The target was the DUF6933 domain-containing protein from Echinicola jeungdonensis.

Target sequence: MKKIIIKGYFMANIYCTKKLEKLIGKKNMAANPSENLLGNWNANIFTFKQRKCLILVNEETYYSVLFLDVLKADILNFHHLFYERLIEQLTYDHIHFPHEYSPKILNDLQPIFLPTNNNRRILGVMNQFISDTVFHIDYFFEGKLADVDVSFINNKLTTDLVKALMVKGEGDTWTNGQPITAMKTKISECCHP

Starting minibinder sequence: MSKSGKNYSPEEIIGRLETFAIGESNPDIKDFYRDLVRRLKENPGTLEQVDEELRRKYKEIAQ

In silico complex, binder last:
């Protein structure tokens, strides 16, 4: 039986793409990953109509967090943006921590950026999620970024089927392949050893 | 890699709708997506009407 060690110093390890590395700069990156609670993330930057957007994808669950219309300065001081968007999206997706753990545990996660780990599987999923995000903004919101409900679009990404998560042979019930389900399981495992 | 254009092919819309249907837990909305897929496969010329219905439904859901 594994005990959860509650410390205030867990990191959110965020591996960057080469494109994001260029924006952040190597001097603003950590050399090595640290102990984490929710697993490692990969991040990429993309643009929509000259506005910067960021996507994070969890390496284990493929859960995504979208950040639309962000400034470079906000990326370089990422803690508040990371915490606020992550808690907002988990809440929107009805992902709850057990009673004895509060959303405040997420406030103690310190995001750190790391050089790329060249995880080709997650890079492919990230590119697909970026394409889907652009489609939603373009098609449903007429390309008007200010009108976009980011949590709604993000939920569509987290309820999509991801091949790496799928259990083959199941009928019409493909929920085993959804990042939202995998993330619910991950959080439950982290909080109930 | 931003797109501001609106001219998606029937095949692109079908693919997106099939994905939406698989991930959708609300059976009425799931059936709505599948009906649009069926209509587009039978007659791709209905794309403009399908686009209008899909955008209207999306606004209803997003409220």
């Amino acid at each position: 039986m594994k005990k959860i060690i509650i410390k205030g110093y867990f990191m959110a390890n965020i591996y960057c793409t080469k494109k994001l590395e260029k924006l952040i700069g190597k001097k603003n990156m950590a050399a090595n990953p640290s102990e984490n609670l929710l697993g490692n993330w990969n991040a990429n930057i993309f643009t929509f109509k000259q506005r910067k957007c960021l996507i994070l994808v969890n390496e284990e669950t493929y859960y995504s967090v979208l950040f639309l219309d962000v400034l470079k300065a906000d990326i370089l001081n990422f803690h508040h943006l990371f915490y606020e968007r992550l808690i907002e999206q988990l809440t929107y997706d009805h992902i709850h921590f057990p009673h004895e753990y509060s959303p405040k545990i997420l406030n103690d996660l310190q995001p750190i950026f790391l050089p790329t780990n060249n995880n080709r599987r997650i890079l492919g999923v990230m590119n697909q999620f970026i394409s889907d995000t652009v489609f939603h903004i373009d098609y449903f919101f007429e390309g008007k970024l200010a009108d976009v409900d980011v949590s709604f679009i993000n939920n569509k990404l987290t309820t999509d089927l991801v091949k790496a998560l799928m259990v083959k042979g199941e009928g019409d019930t493909w929920t085993n392949g959804q990042p939202i389900t995998a993330m619910k399981t991950k959080i439950s495992e982290c909080c109930h050893p | 890699m931003s797109k501001s254009g609106k001219n998606y092919s029937p095949e692109e819309i079908i693919g997106r709708l099939e994905t939406f249907a698989i991930g959708e837990s609300n059976p009425d909305i799931k059936d709505f997506y599948r009906d649009l897929v069926r209509r587009l496969k039978e007659n791709p010329g209905t794309l403009e009407q399908v686009d209008e219905e899909l955008r209207r439904k999306y606004k209803e859901i997003a409220q």

All structures and binding outcomes described here came from computational prediction, and none was measured.

## Candidate 1: D51E

Following D51E, the target was predicted to be bound less well than by the starting design, which served as the reference. D51, in the binder's third helix, had hydrogen-bonded to target Y139 and rested against it. With glutamate there, the binder could not be placed with confidence. The charge was unchanged, so the extra length was the likely problem.

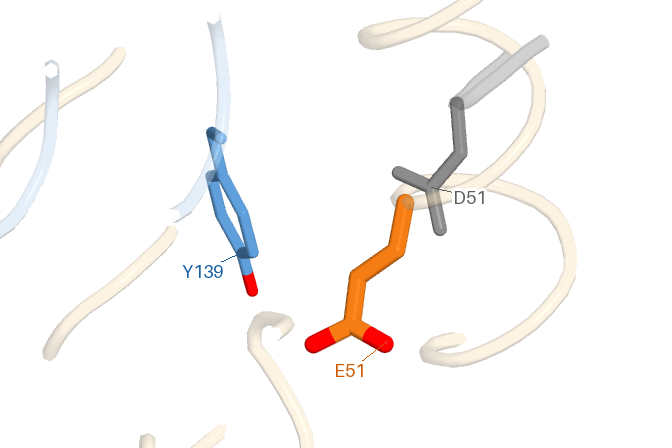
D51E beside target Y139, with the old side chain in gray, the new one in orange and the target in blue. Here and below, any dashes link polar atoms that lie close in one sampled model; the text follows the consensus of the predictions, so the two can differ.

## Candidate 2: R16I

R16I was expected to weaken the complex. In the binder's first helix, R16 had hydrogen-bonded to target S131, formed a salt bridge with target D132 and lain against target F135. Isoleucine, having no polar group, kept only the F135 contact. Binder T19 and F20 newly reached target D160 and K156, respectively, but this apparently did not repay the lost polar interactions.

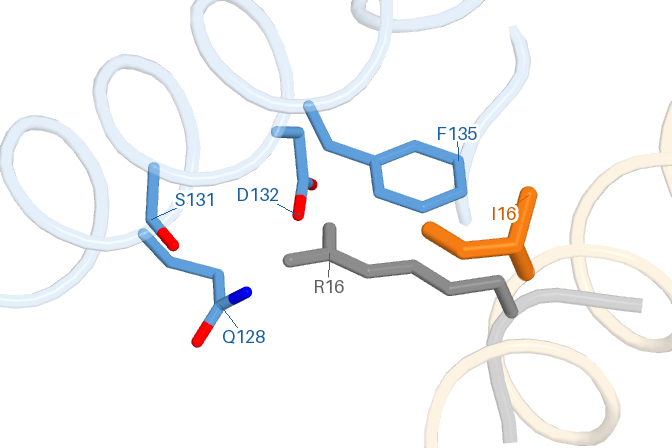
R16I with target Q128, S131, D132 and F135.

## Candidate 3: I13L

The computed change in binding for I13L was negligible, and the reference stayed. In the first helix, isoleucine had touched target F135 and Y139, whereas leucine met only F135. The binder resettled, losing hydrogen bonds from its Y8 and R55 while gaining a salt bridge between R55 and target D138. Gains and losses seemed to cancel in this swap of similar hydrophobic residues.

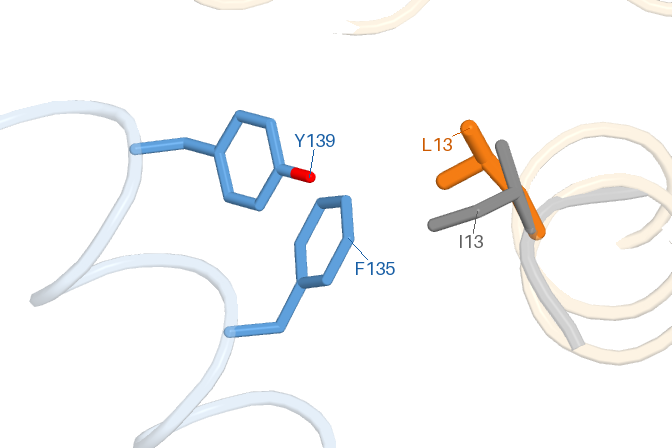
I13L with target F135 and Y139, the old binder superimposed on the new pose.

## Candidate 4: R16Y

For R16Y, the model expected binding to rise, and this candidate became the reference. Tyrosine gave up the salt bridge to target D132 but kept the hydrogen bond to target S131 and lay against both S131 and F135. The binder also moved: its R55 bonded to the backbone of target D138, while its I13 drew back from target F135 and Y139. Taken with R16I, this suggested that position 16 needed no charge, but benefited from a hydrogen-bonding tip on a side chain able to cover F135.

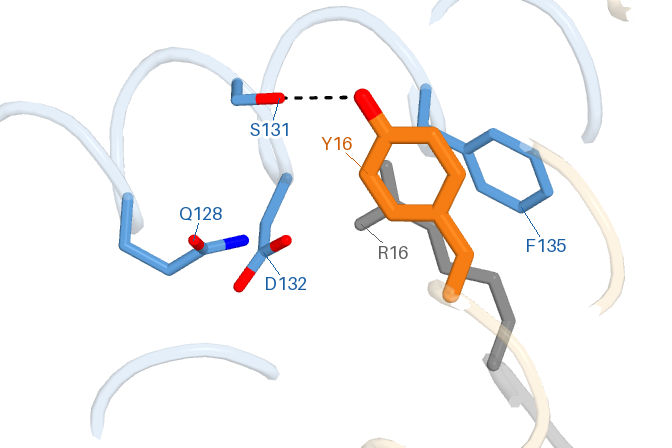
R16Y with target Q128, S131, D132 and F135.

## Candidate 5: R55Q

According to the structural model, R55Q greatly decreased binding. From the third helix, arginine had stretched along target Y139 and hydrogen-bonded to the backbone of target D138. The shorter, neutral glutamine bonded to the Y139 backbone instead and no longer lay along that residue. The binder slid, and its Y16 lost the bond to target S131. Arginine's reach probably mattered, since a substitute hydrogen bond was not enough.

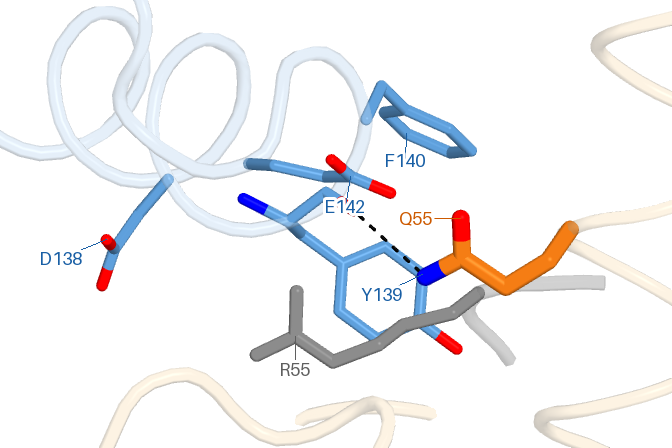
R55Q with target D138, Y139, F140 and E142.

## Candidate 6: D51S

Under D51S, predicted binding was essentially unaffected, and the edit was not kept. Like aspartate, serine hydrogen-bonded to target Y139 and sat against it. The binder adjusted its position, with its Y16 switching hydrogen-bond partner from target S131 to D132. Alongside D51E, this implied that a short polar side chain mattered more at position 51 than a negative charge.

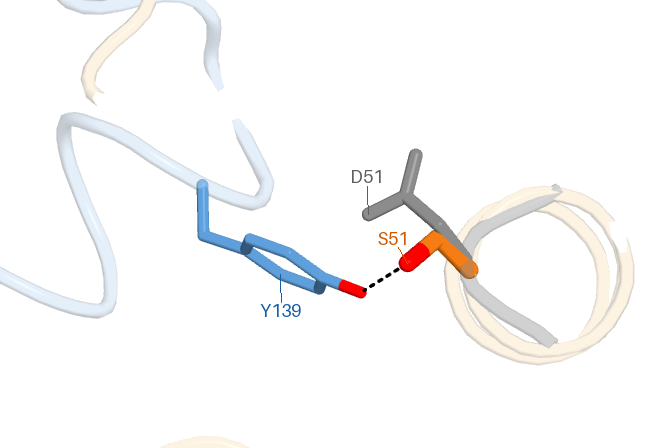
D51S beside target Y139, with the old binder overlaid on the new pose.

## Candidate 7: F20I

Following F20I, the target was predicted to be bound far less well than by the reference. F20, in the first helix, had spread across target D132, F135 and H136, whereas isoleucine merely grazed H136. Binder Y16 bonded to H136 in place of target S131. A smaller, branched side chain apparently could not cover the surface that the flat ring had.

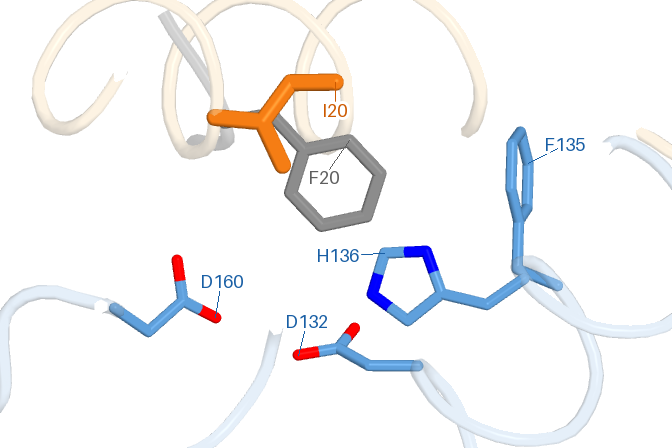
F20I with target D132, F135, H136 and D160.

## Candidate 8: I61F

I61F was expected to weaken the complex severely. Near the end of the third helix, I61 had nestled against target F140. Phenylalanine found no lasting contact with the target, and binder A62 lost touch with target F152. Although the neighborhood was aromatic, a bulky, rigid ring seemed to be a poor fit at this position.

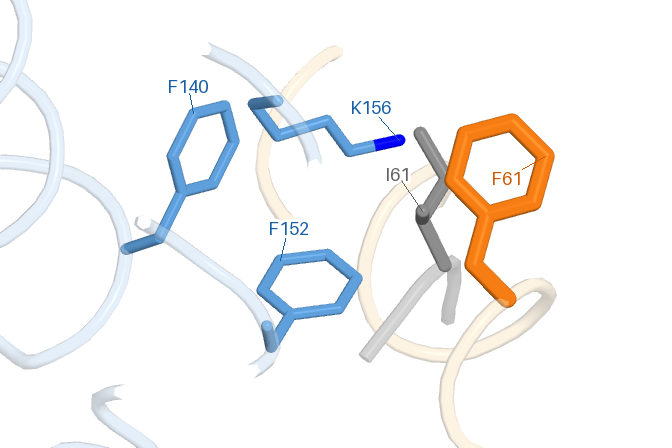
I61F with target F140, F152 and K156.

## Candidate 9: Y58F

The computed change in binding for Y58F was a large decrease. In the third helix, tyrosine had touched target F135, Y139 and F140. Phenylalanine kept Y139 and F140, while binder I13 picked up F135. The removed hydroxyl had bonded to target H136 in the starting design, but that bond was not seen in the current reference. The contacts did not explain so large a loss.

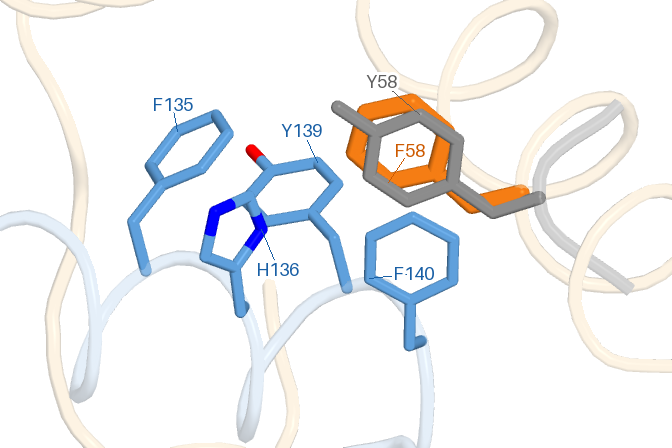
Y58F with target F135, H136, Y139 and F140.

## Candidate 10: I61V

For I61V, the model expected binding to fall. Valine, one carbon smaller than isoleucine, failed to hold the contact with target F140. The predicted penalty was milder than for phenylalanine, but both results suggested that isoleucine had the size and shape this spot required.

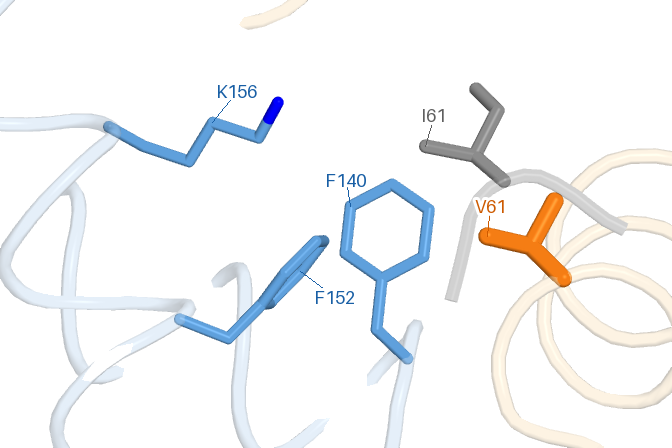
I61V with target F140, F152 and K156.

## Candidate 11: Y8R

According to the structural model, Y8R sharply decreased binding. From the loop before the first helix, Y8 had contacted target F135, D138 and Y139 and hydrogen-bonded to D138. Arginine kept only F135 and formed no salt bridge with D138 despite its opposite charge. The binder changed position, and its F20 left target D132 and F135. Tyrosine's combination of ring and hydroxyl probably suited this partly aromatic, partly acidic patch better than a flexible cation did.

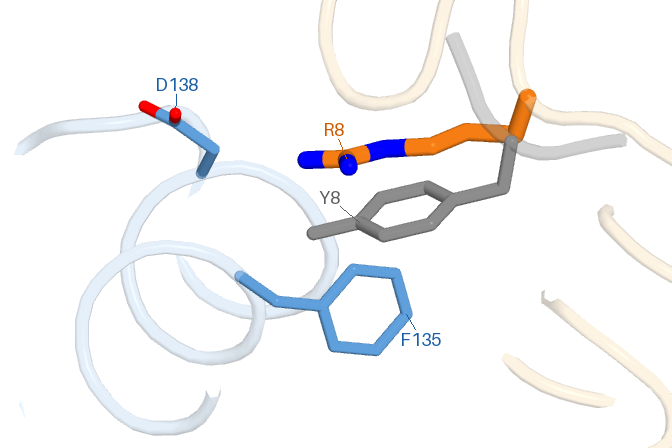
Y8R with target F135 and D138, the old binder superimposed on the new pose.

## Candidate 12: D51M

Under D51M, predicted binding was much worse. Methionine lacked a good partner group for the hydrogen bond that aspartate had made to target Y139, and no reliable binding arrangement emerged. Both longer replacements had now fared badly while serine was tolerated, which pointed to a tight site suited to a small polar residue.

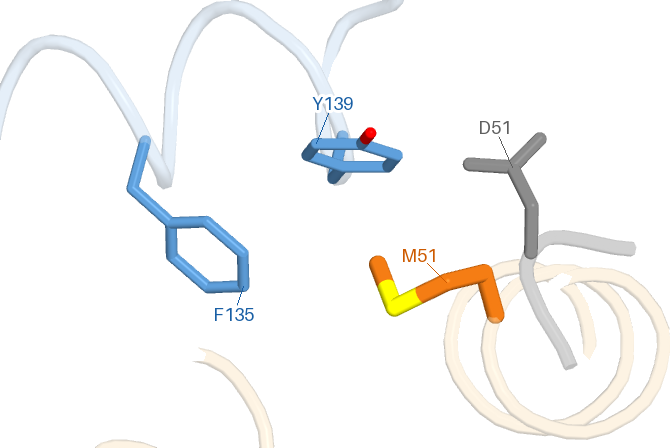
D51M with target F135 and Y139.

## Candidate 13: I13K

Following I13K, the target was predicted to be bound much more weakly. In the reference, I13 only brushed target Y139, yet lysine left the binder's placement uncertain. That faint contact could hardly account for the loss. Since leucine had been tolerated earlier, a charge may have been unwelcome near the target's aromatic rings, or may have disturbed the binder's own packing.

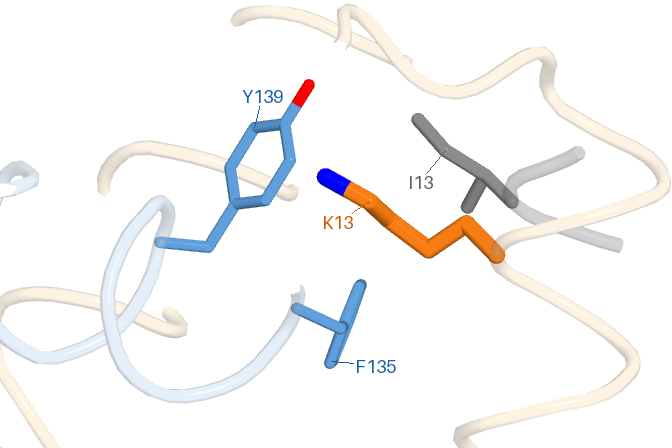
I13K with target F135 and Y139.

## Candidate 14: T19R

T19R was expected to strengthen the complex, and it joined R16Y in a new reference. In the first helix, threonine had only just reached target D160. Arginine lay against target Q128 and formed salt bridges with target D132 and D160. Its length and positive charge appeared to suit this acidic area, and it gave D132 the ionic partner that R16Y had removed.

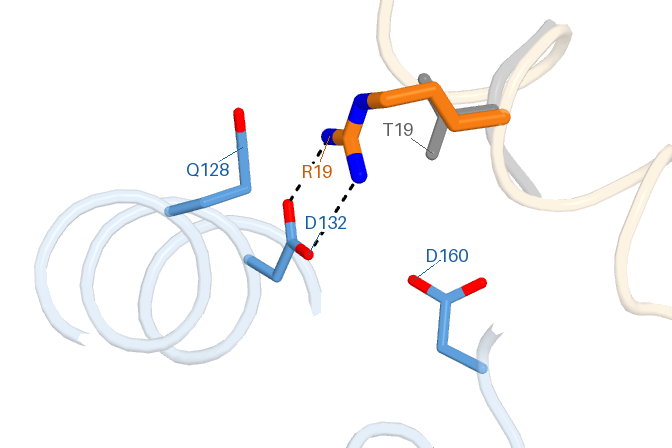
T19R with target Q128, D132 and D160.

## Candidate 15: Y58G

The computed change in binding for Y58G was an increase, and the edit was kept. Tyrosine had rested on target Y139 and F140, which glycine scarcely touched, but binder A62 gained contacts with target F140 and F141. Removing the ring may have let the end of the third helix settle closer to the target, whereas Y58F had kept the bulk without the hydroxyl. This reading was tentative, particularly as glycine usually destabilizes helices.

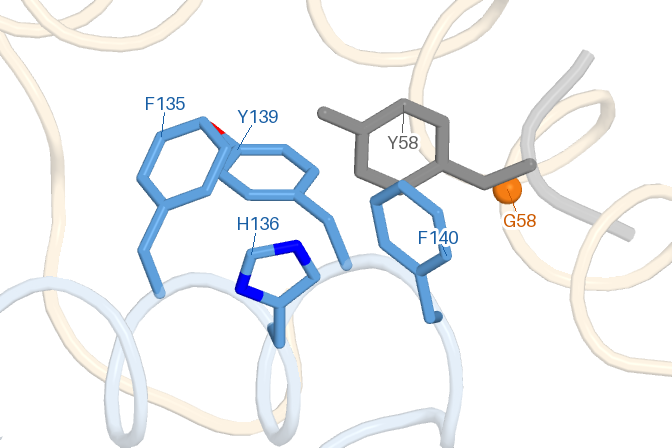
Y58G with target F135, H136, Y139 and F140.

## The resulting design

The best design overall carried R16Y+T19R+Y58G. It was predicted to bind far better than the starting design, with a confidently modelled interface.

Final sequence: MSKSGKNYSPEEIIGYLERFAIGESNPDIKDFYRDLVRRLKENPGTLEQVDEELRRKGKEIAQ

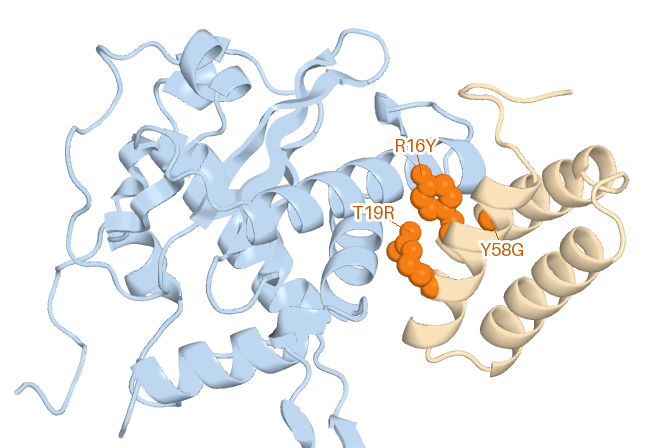
The whole final complex, with the target in pale blue, the binder in pale orange and the side chains that differ from the start as orange spheres.

## What the predictions favored

The predictions favored a binder that covered the target's aromatic residues F135, H136, Y139 and F140 and met the surrounding polar groups with side chains of matching reach. On the binder's amino-terminal side, this meant tyrosine at 8 to bond to target D138, tyrosine at 16 to bond to target S131 and cover F135, and an aromatic ring at 20 over target F135 and H136. Arginine at 19 paired with target D132 and D160. Position 13 accepted isoleucine or leucine.

In the third helix, the predictions favored a short polar residue at 51 against target Y139, arginine at 55 to reach the target D138 backbone, and isoleucine at 61 against target F140. Glycine was preferred at 58, where binder A62 could then meet target F140 and F141. The final model also showed salt bridges from binder E24 to target K156 and from binder K59 to target E142, though no edit tested them.

The changes to avoid, by these predictions, were longer side chains at 51, a positive charge at 8 or 13, isoleucine at 16 or 20, and glutamine at 55. Even conservative-looking swaps were disfavored at 58, where phenylalanine replaced tyrosine, and at 61, where neither a larger nor a smaller hydrophobic residue held the contact with target F140.